Target, a copper-binding protein from Chondromyces: MRAVFLVLFVSILCGGCERGPSAENSQKTPPAISSSAPRRTVRGVVKALPASRASVAIAHEEIPDYMKAMTMDFEVARPALLEGIKVGDTVSFTFVEAPGYRLVIEALEAAPATP

Starting minibinder, 87 residues: GSEEEVYEDEGFILFIRPYVDDEGPAAYVMLRDKKKEMYIPIRFKSEEEARRFMRKVRDRRREVREFYREYNDIDLLEEFLEKIKRQ

This is the structural model for those sequences.
Amino acid sequence: MRAVFLVLFVSILCGGCERGPSAENSQKTPPAISSSAPRRTVRGVVKALPASRASVAIAHEEIPDYMKAMTMDFEVARPALLEGIKVGDTVSFTFVEAPGYRLVIEALEAAPATP
Amino acid sequence: GSEEEVYEDEGFILFIRPYVDDEGPAAYVMLRDKKKEMYIPIRFKSEEEARRFMRKVRDRRREVREFYREYNDIDLLEEFLEKIKRQ
């Protein structure tokens, strides 16, 4: 029951007033990724789809001032984002950098090979 | 994840990101510039090779730190790290 400490520690001590009167307190996830964190929309080719569908390997184009072209394993916010996606597909996807240097896809769709 | 998976320094961090593609499992060591907030990948054929590289960097950490402090350029640091990889 050690996990219970952590939950109690967080849920009780952080509130100023009523712990965010309109906030969602019982969900345990900290505010997921801040709405102010930069989002980037890029294109790439799906290189691997792990069975869990919790992530996807994408050979993405260079992301200016952020990341050179490479194949990177991206976490996906929801497995449903990968419905209908196959290895070899070109996709357009939107991701954000979450705490811990995690790259999380929040939106993804198949895209024409090139405009 | 252990000390072999992450190396953090004042101005940059290195961390392993394994991945799988149509040729099988592989890995990057991601070099992240803390000030510019950008990434440069260093590709390895396997997670084990990436871990071996991380040990080399840790063993030479003073040299790596002094290099980055002197040149303050993430692309030059990448070149230096590529030399370590080959040795």

The site combines a target loop, D65 to A69, with strand residues K47, M70, T71, M72, E97, Y101 and L103. Initially, binder I13 and F15 rest against target Y101, binder Y28, M30 and P41 meet the methionines, and binder Y39 pairs its backbone with target Y66. Binder D22 and R32 form salt bridges with target K47 and E97, respectively.

All structures and effects on binding here are computed, not measured. Each candidate is compared with the parent sequence, meaning the best design so far. Residues belong to the binder unless marked as the target's.

## Candidate 1

With D9E+P18L, predicted binding appears enhanced, and this becomes the parent sequence. Position 9 has no stable target contact, and L18 loses the proline's faint touch on target D73. The binder shifts: V6 reaches target Y101, Y28 reaches target M72, and Y19 hydrogen bonds to the target T71 backbone, while M30 leaves target M70 and M72. Proline fits strands poorly, so replacing it may regularize strand 2, though neither substitution is tested alone.

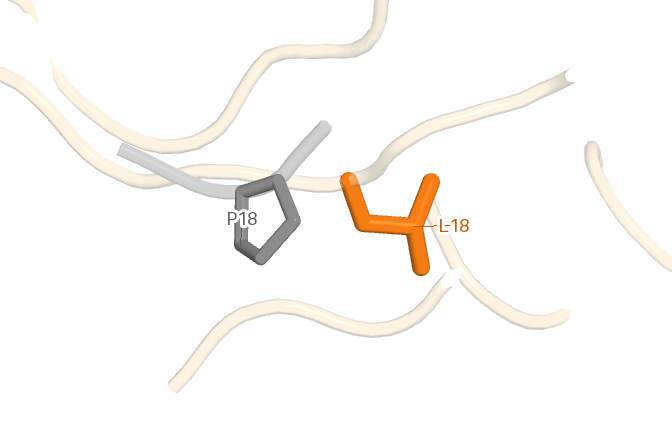
P18L with the old binder overlaid on the new pose, old side chain gray and new orange; target residues, blue in close-ups, are too distant to appear. Only one of the repeated predictions is pictured each time, with dashes for its possible hydrogen bonds; the text follows the consensus of the predictions, so the two can differ.

## Candidate 2

The binder bearing E8I+R32M is predicted to fall far below the parent sequence, with no reliable placement on the target. E8 lies outside the interface, whereas R32, on strand 3, pairs with target E97. Uncharged methionine cannot make that salt bridge, a plausible cause.

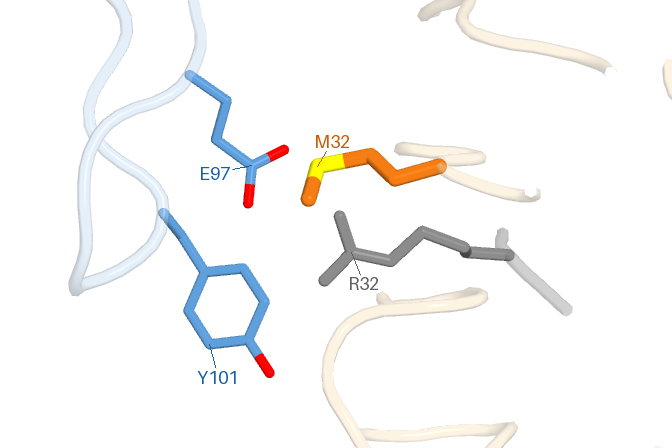
R32M overlaid on the earlier pose, beside target E97 and Y101.

## Candidate 3

For V6N+P41G, the computed verdict is essentially no effect, so the parent sequence stays. N6 still lies against target Y101 and adds a hydrogen bond to it. On strand 4, glycine gives up the proline's packing against target K68 and M70, only grazing the latter. The changes may offset each other, or both may matter little.

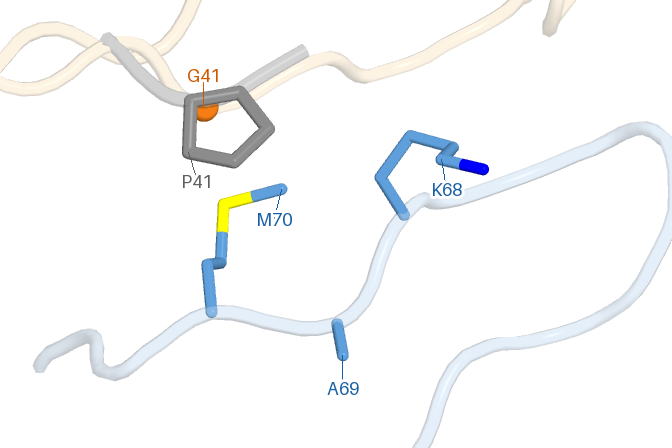
P41G beside target K68, A69 and M70.

## Candidate 4

As I read the prediction, Y28F+I40E is a large loss for binding. No convincing complex emerges. In the parent sequence, Y28 lies against target M70 and M72, while I40 just brushes target M70. Phenylalanine removes a hydroxyl, and glutamate puts charge into a hydrophobic strand position, possibly disturbing the fold. Either could be responsible.

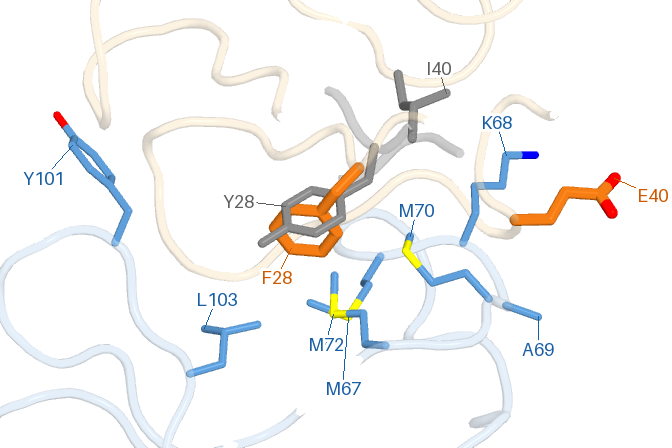
Y28F+I40E overlaid on the earlier pose, with target residues including M70 and M72.

## Candidate 5

In the presence of E10K+Y39P, modelled binding appears greatly diminished, and the pose becomes uncertain. E10 sits in a loop without lasting target contact. Y39, on strand 4, makes backbone hydrogen bonds with target Y66 and K68 and nestles among target Y66, M67, M72 and L103. Proline lacks both the backbone NH and the aromatic ring, so it probably disrupts pairing and packing together.

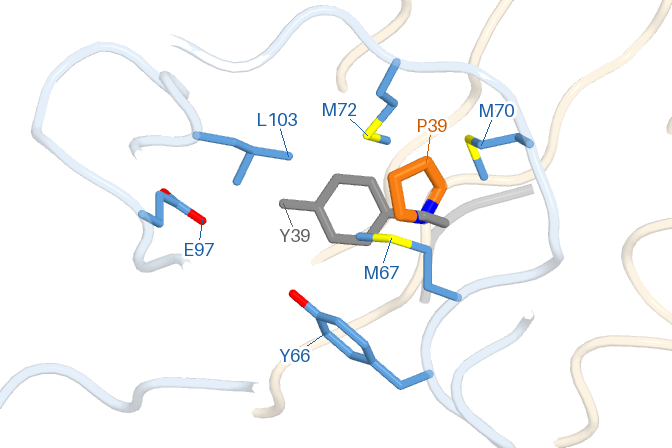
Y39P overlaid on the earlier pose, with target residues including Y66, M67, M72 and L103.

## Candidate 6

The binder bearing K34E+R61F outperforms the parent sequence in the prediction and replaces it. Neither loop position 34 nor position 61 in helix 1 holds a target contact before or after, so the contacts do not explain the gain.

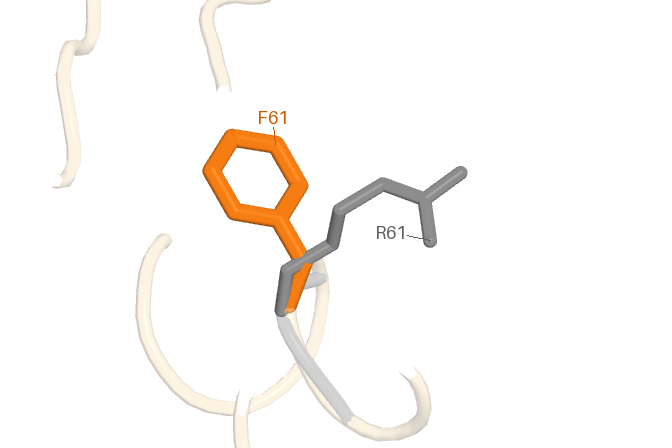
R61F with the old binder overlaid on the new pose and no target residue near enough to draw.

## Candidate 7

G1W+I40L comes out about neutral for predicted binding and is not kept. Position 1 stays off the interface, and L40 skims target K68 and M70 just as isoleucine does. A similar hydrophobic side chain seems tolerated here.

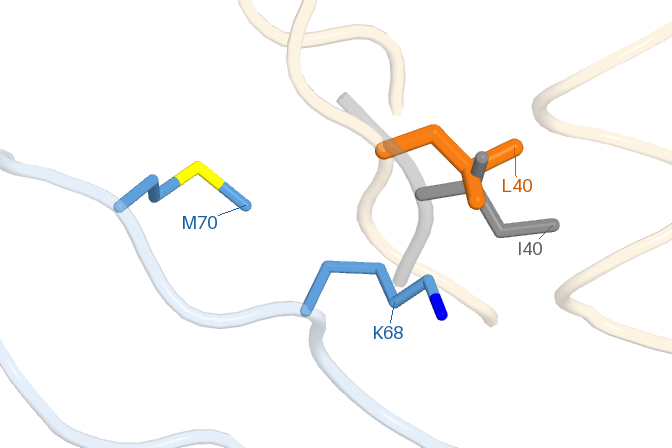
I40L beside target K68 and M70.

## Candidate 8

The way I see it, P41M+I74R is a loss for predicted binding. I74, on helix 2, lies along the target loop from D65 to K68. Arginine retains only target K68, bringing like charges together, and M41 makes only glancing contact where proline sat snugly. The binder shifts, and Y39 loses its backbone bond to target K68. Repulsion and poorer packing may both contribute.

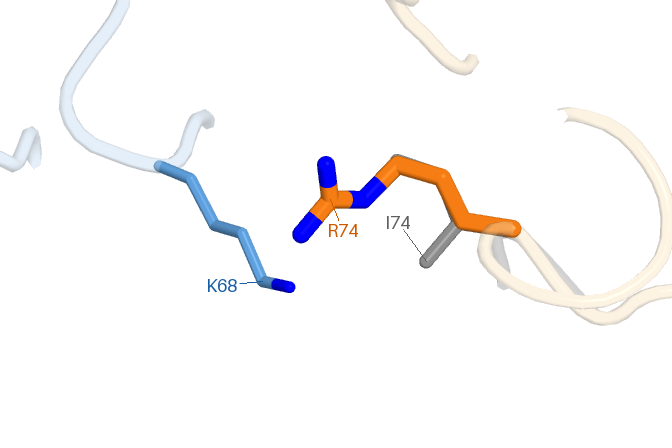
I74R near target K68, with the old binder overlaid on the new pose.

## Candidate 9

With D22Y+Y28W, computed binding appears diminished. Y22 leans against target K47 but cannot replace the aspartate's salt bridge. W28 still meets target M70 and M72. The lost charge pair is the visible difference, although the bulkier ring could also cost something.

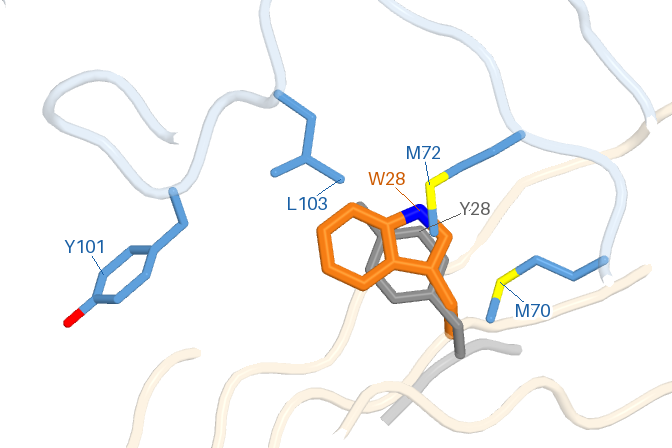
Y28W with target M70, M72, Y101 and L103.

## Candidate 10

The binder bearing D22E+E37L is predicted to underperform the parent sequence by a wide margin. E22 preserves the salt bridge to target K47. On strand 4, L37 stays against target Y66 and removes a negative charge near target E97, but loses the glutamate's hydrogen bond to that tyrosine. These modest differences do not readily explain so large a drop.

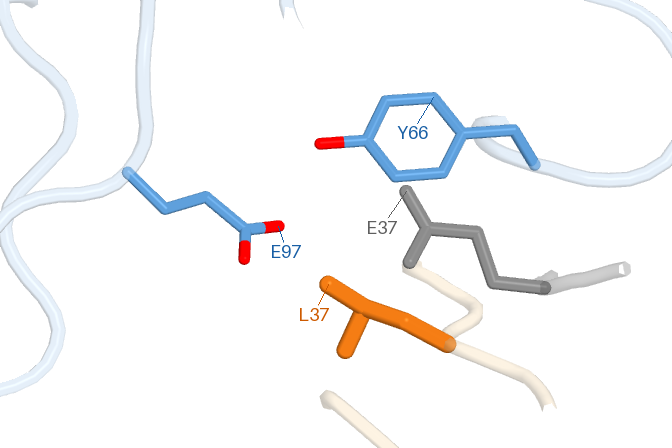
E37L beside target Y66 and E97.

## Candidate 11

For E37M+I74H, the prediction is strongly unfavorable. M37 contacts target Y66 and E97 without the old hydrogen bond, and H74 keeps only target K68 from the stretch that isoleucine covers. The binder moves, gaining a salt bridge from R17 to target D73 but losing the backbone pairing of Y39. I suspect the new contacts cannot make up for a looser hold on the target loop.

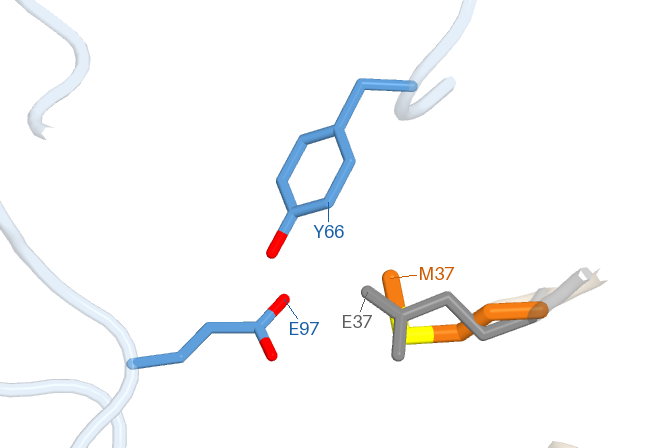
E37M near target Y66 and E97, with the old binder overlaid on the new pose.

## Candidate 12

I read R32I+E78Q as a large loss for modelled binding. I32 settles against target Y101 in place of the salt bridge to target E97. On helix 2, Q78 gives up the salt bridge to target K68 and hardly reaches it. The pose also shifts. Charge pairing seems valuable, though the two losses cannot be weighed separately.

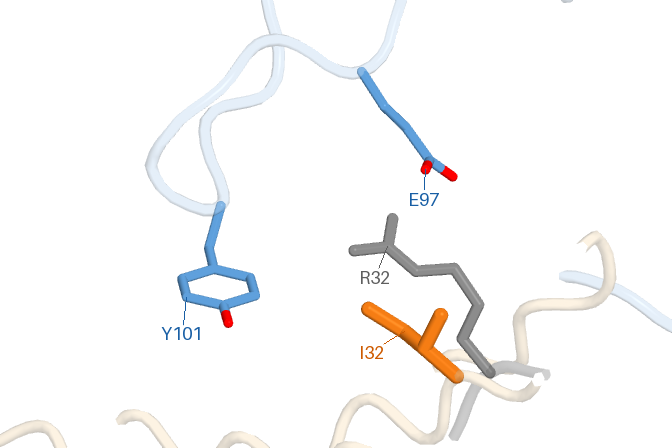
R32I beside target E97 and Y101.

## Candidate 13

In the presence of E37P+I74H, predicted binding appears sharply reduced. P37 touches target Y66 without hydrogen bonding, and H74 holds target M67 and K68 but not D65 or Y66. In the shifted pose, Y39 loses its backbone bond to target K68. Histidine again covers less of the loop, though proline in strand 4 could do its own damage.

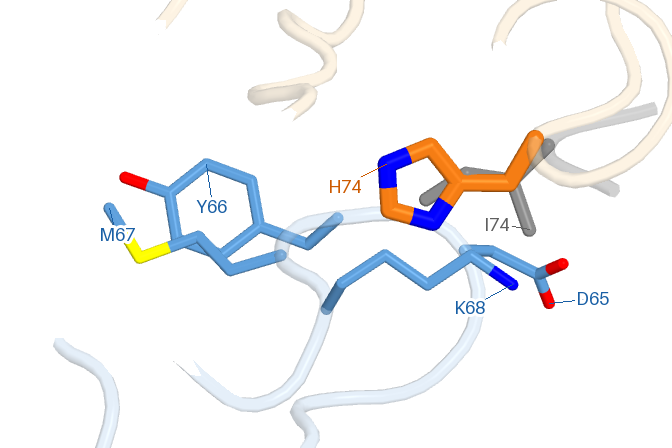
I74H with target D65, Y66, M67 and K68.

## Candidate 14

The binder bearing F15Y+Y39F does far worse than the parent sequence in the prediction. Y15 stays against target Y101. F39 keeps the backbone pairing and most of the packing, losing target M72, while R17 gains a salt bridge to target D73. The contacts leave the size of the drop unexplained.

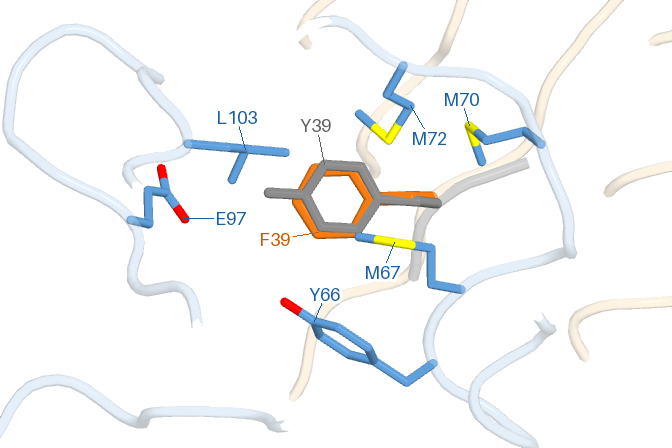
Y39F with target residues including Y66, M67, M72 and E97.

## Candidate 15

For E37T+F80Y, the computed verdict is favorable, and both substitutions enter the parent sequence. Position 80 has no persistent target contact either way. T37 keeps the packing against target Y66, loses the hydrogen bond, and removes the charge near target E97, which Y39 now touches and hydrogen bonds to.

Charge relief may help, but leucine, methionine and proline also remove that charge, and their candidates fare poorly. Threonine's preference for strands, or the different accompanying substitutions, could account for the contrast.

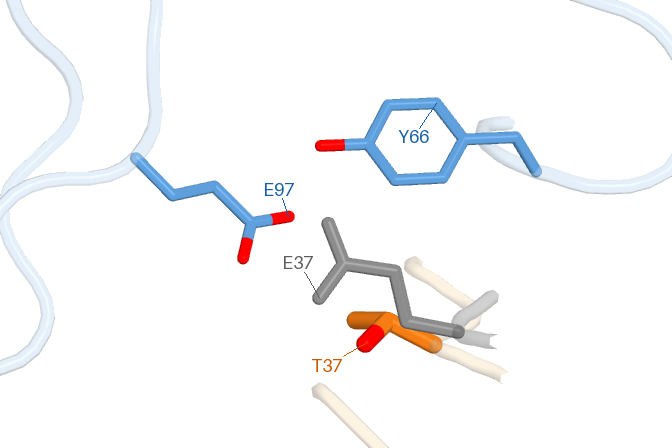
E37T beside target Y66 and E97.

## Candidate 16

To my eye, Y28V+Y39V is a major loss for predicted binding. V28 scarcely reaches target M70 and M72. V39 retains the backbone pairing and meets target M67 and M70, but loses the tyrosine's side-chain contacts with target Y66, M72, E97 and L103. Valine suits strands, yet seems too short to fill this surface.

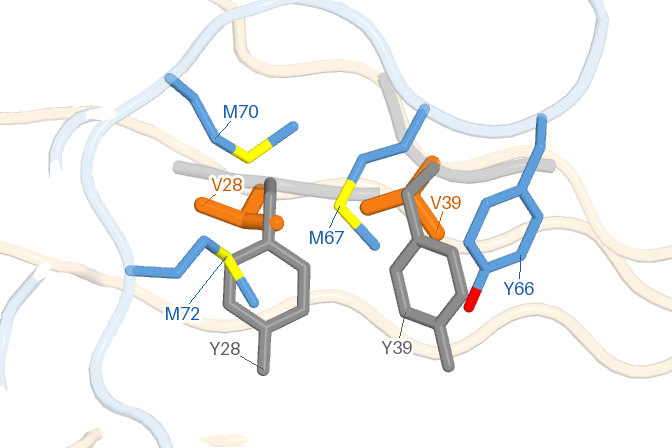
Y28V+Y39V near target Y66, M67, M70 and M72, with the old binder overlaid on the new pose.

## Candidate 17

With D21W+R32K, modelled binding appears weaker, and the parent sequence stands. K32 maintains the salt bridge to target E97. Where D21 only grazes target T71, tryptophan spreads over target A57, T71 and M72. However, D22 loses its salt bridge, Y19 its hydrogen bond to target T71, and Y28 its contact with target M70. The large ring may displace more than it adds.

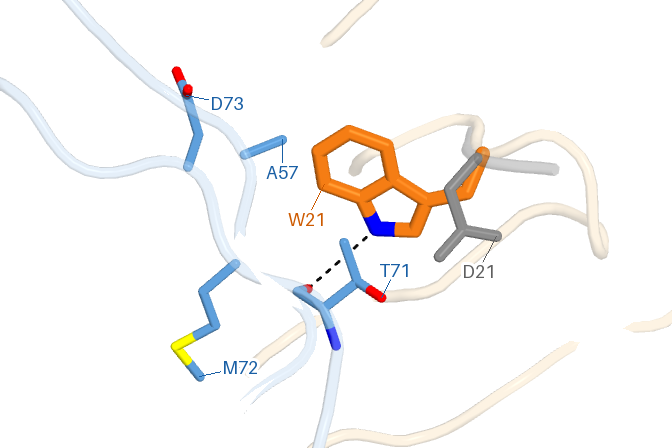
D21W near target A57, T71, M72 and D73, with the old binder overlaid on the new pose.

## What the predictions favor

The overall best is candidate 15, carrying D9E+P18L+K34E+E37T+R61F+F80Y. It is predicted to bind far better than the start, with a confidently modelled interface.

Final sequence: GSEEEVYEEEGFILFIRLYVDDEGPAAYVMLRDEKKTMYIPIRFKSEEEARRFMRKVRDRFREVREFYREYNDIDLLEEYLEKIKRQ

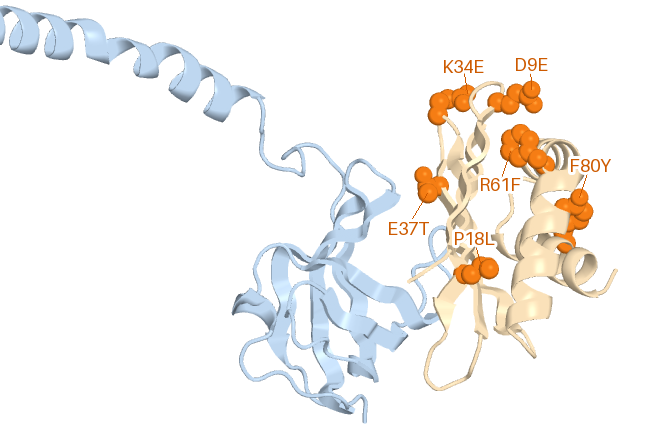
The final complex, with the target pale blue, the binder pale orange and side chains that differ from the start as orange spheres.

The predictions favor a binder strand that pairs with the target backbone at Y66 and K68, with tyrosine at binder position 39 to fill the adjacent hydrophobic surface and hydrogen bond to target E97. Y28 covers target M70 and M72, nonpolar I74 lies along the target loop, and V6, I13, F15 and M30 gather around target Y101. A small, neutral threonine at 37 fits beside target Y66.

Around that center, they favor complementary polar groups: D22 for target K47, R32 for target E97, D75 and E78 for target K68, and Y19 for the target T71 backbone.

Since substitutions come in pairs, individual blame remains an inference. Still, the predictions argue against proline at 37 or 39, replacing the tyrosines at 28 and 39, arginine or histidine at 74, and trading salt bridges for extra packing.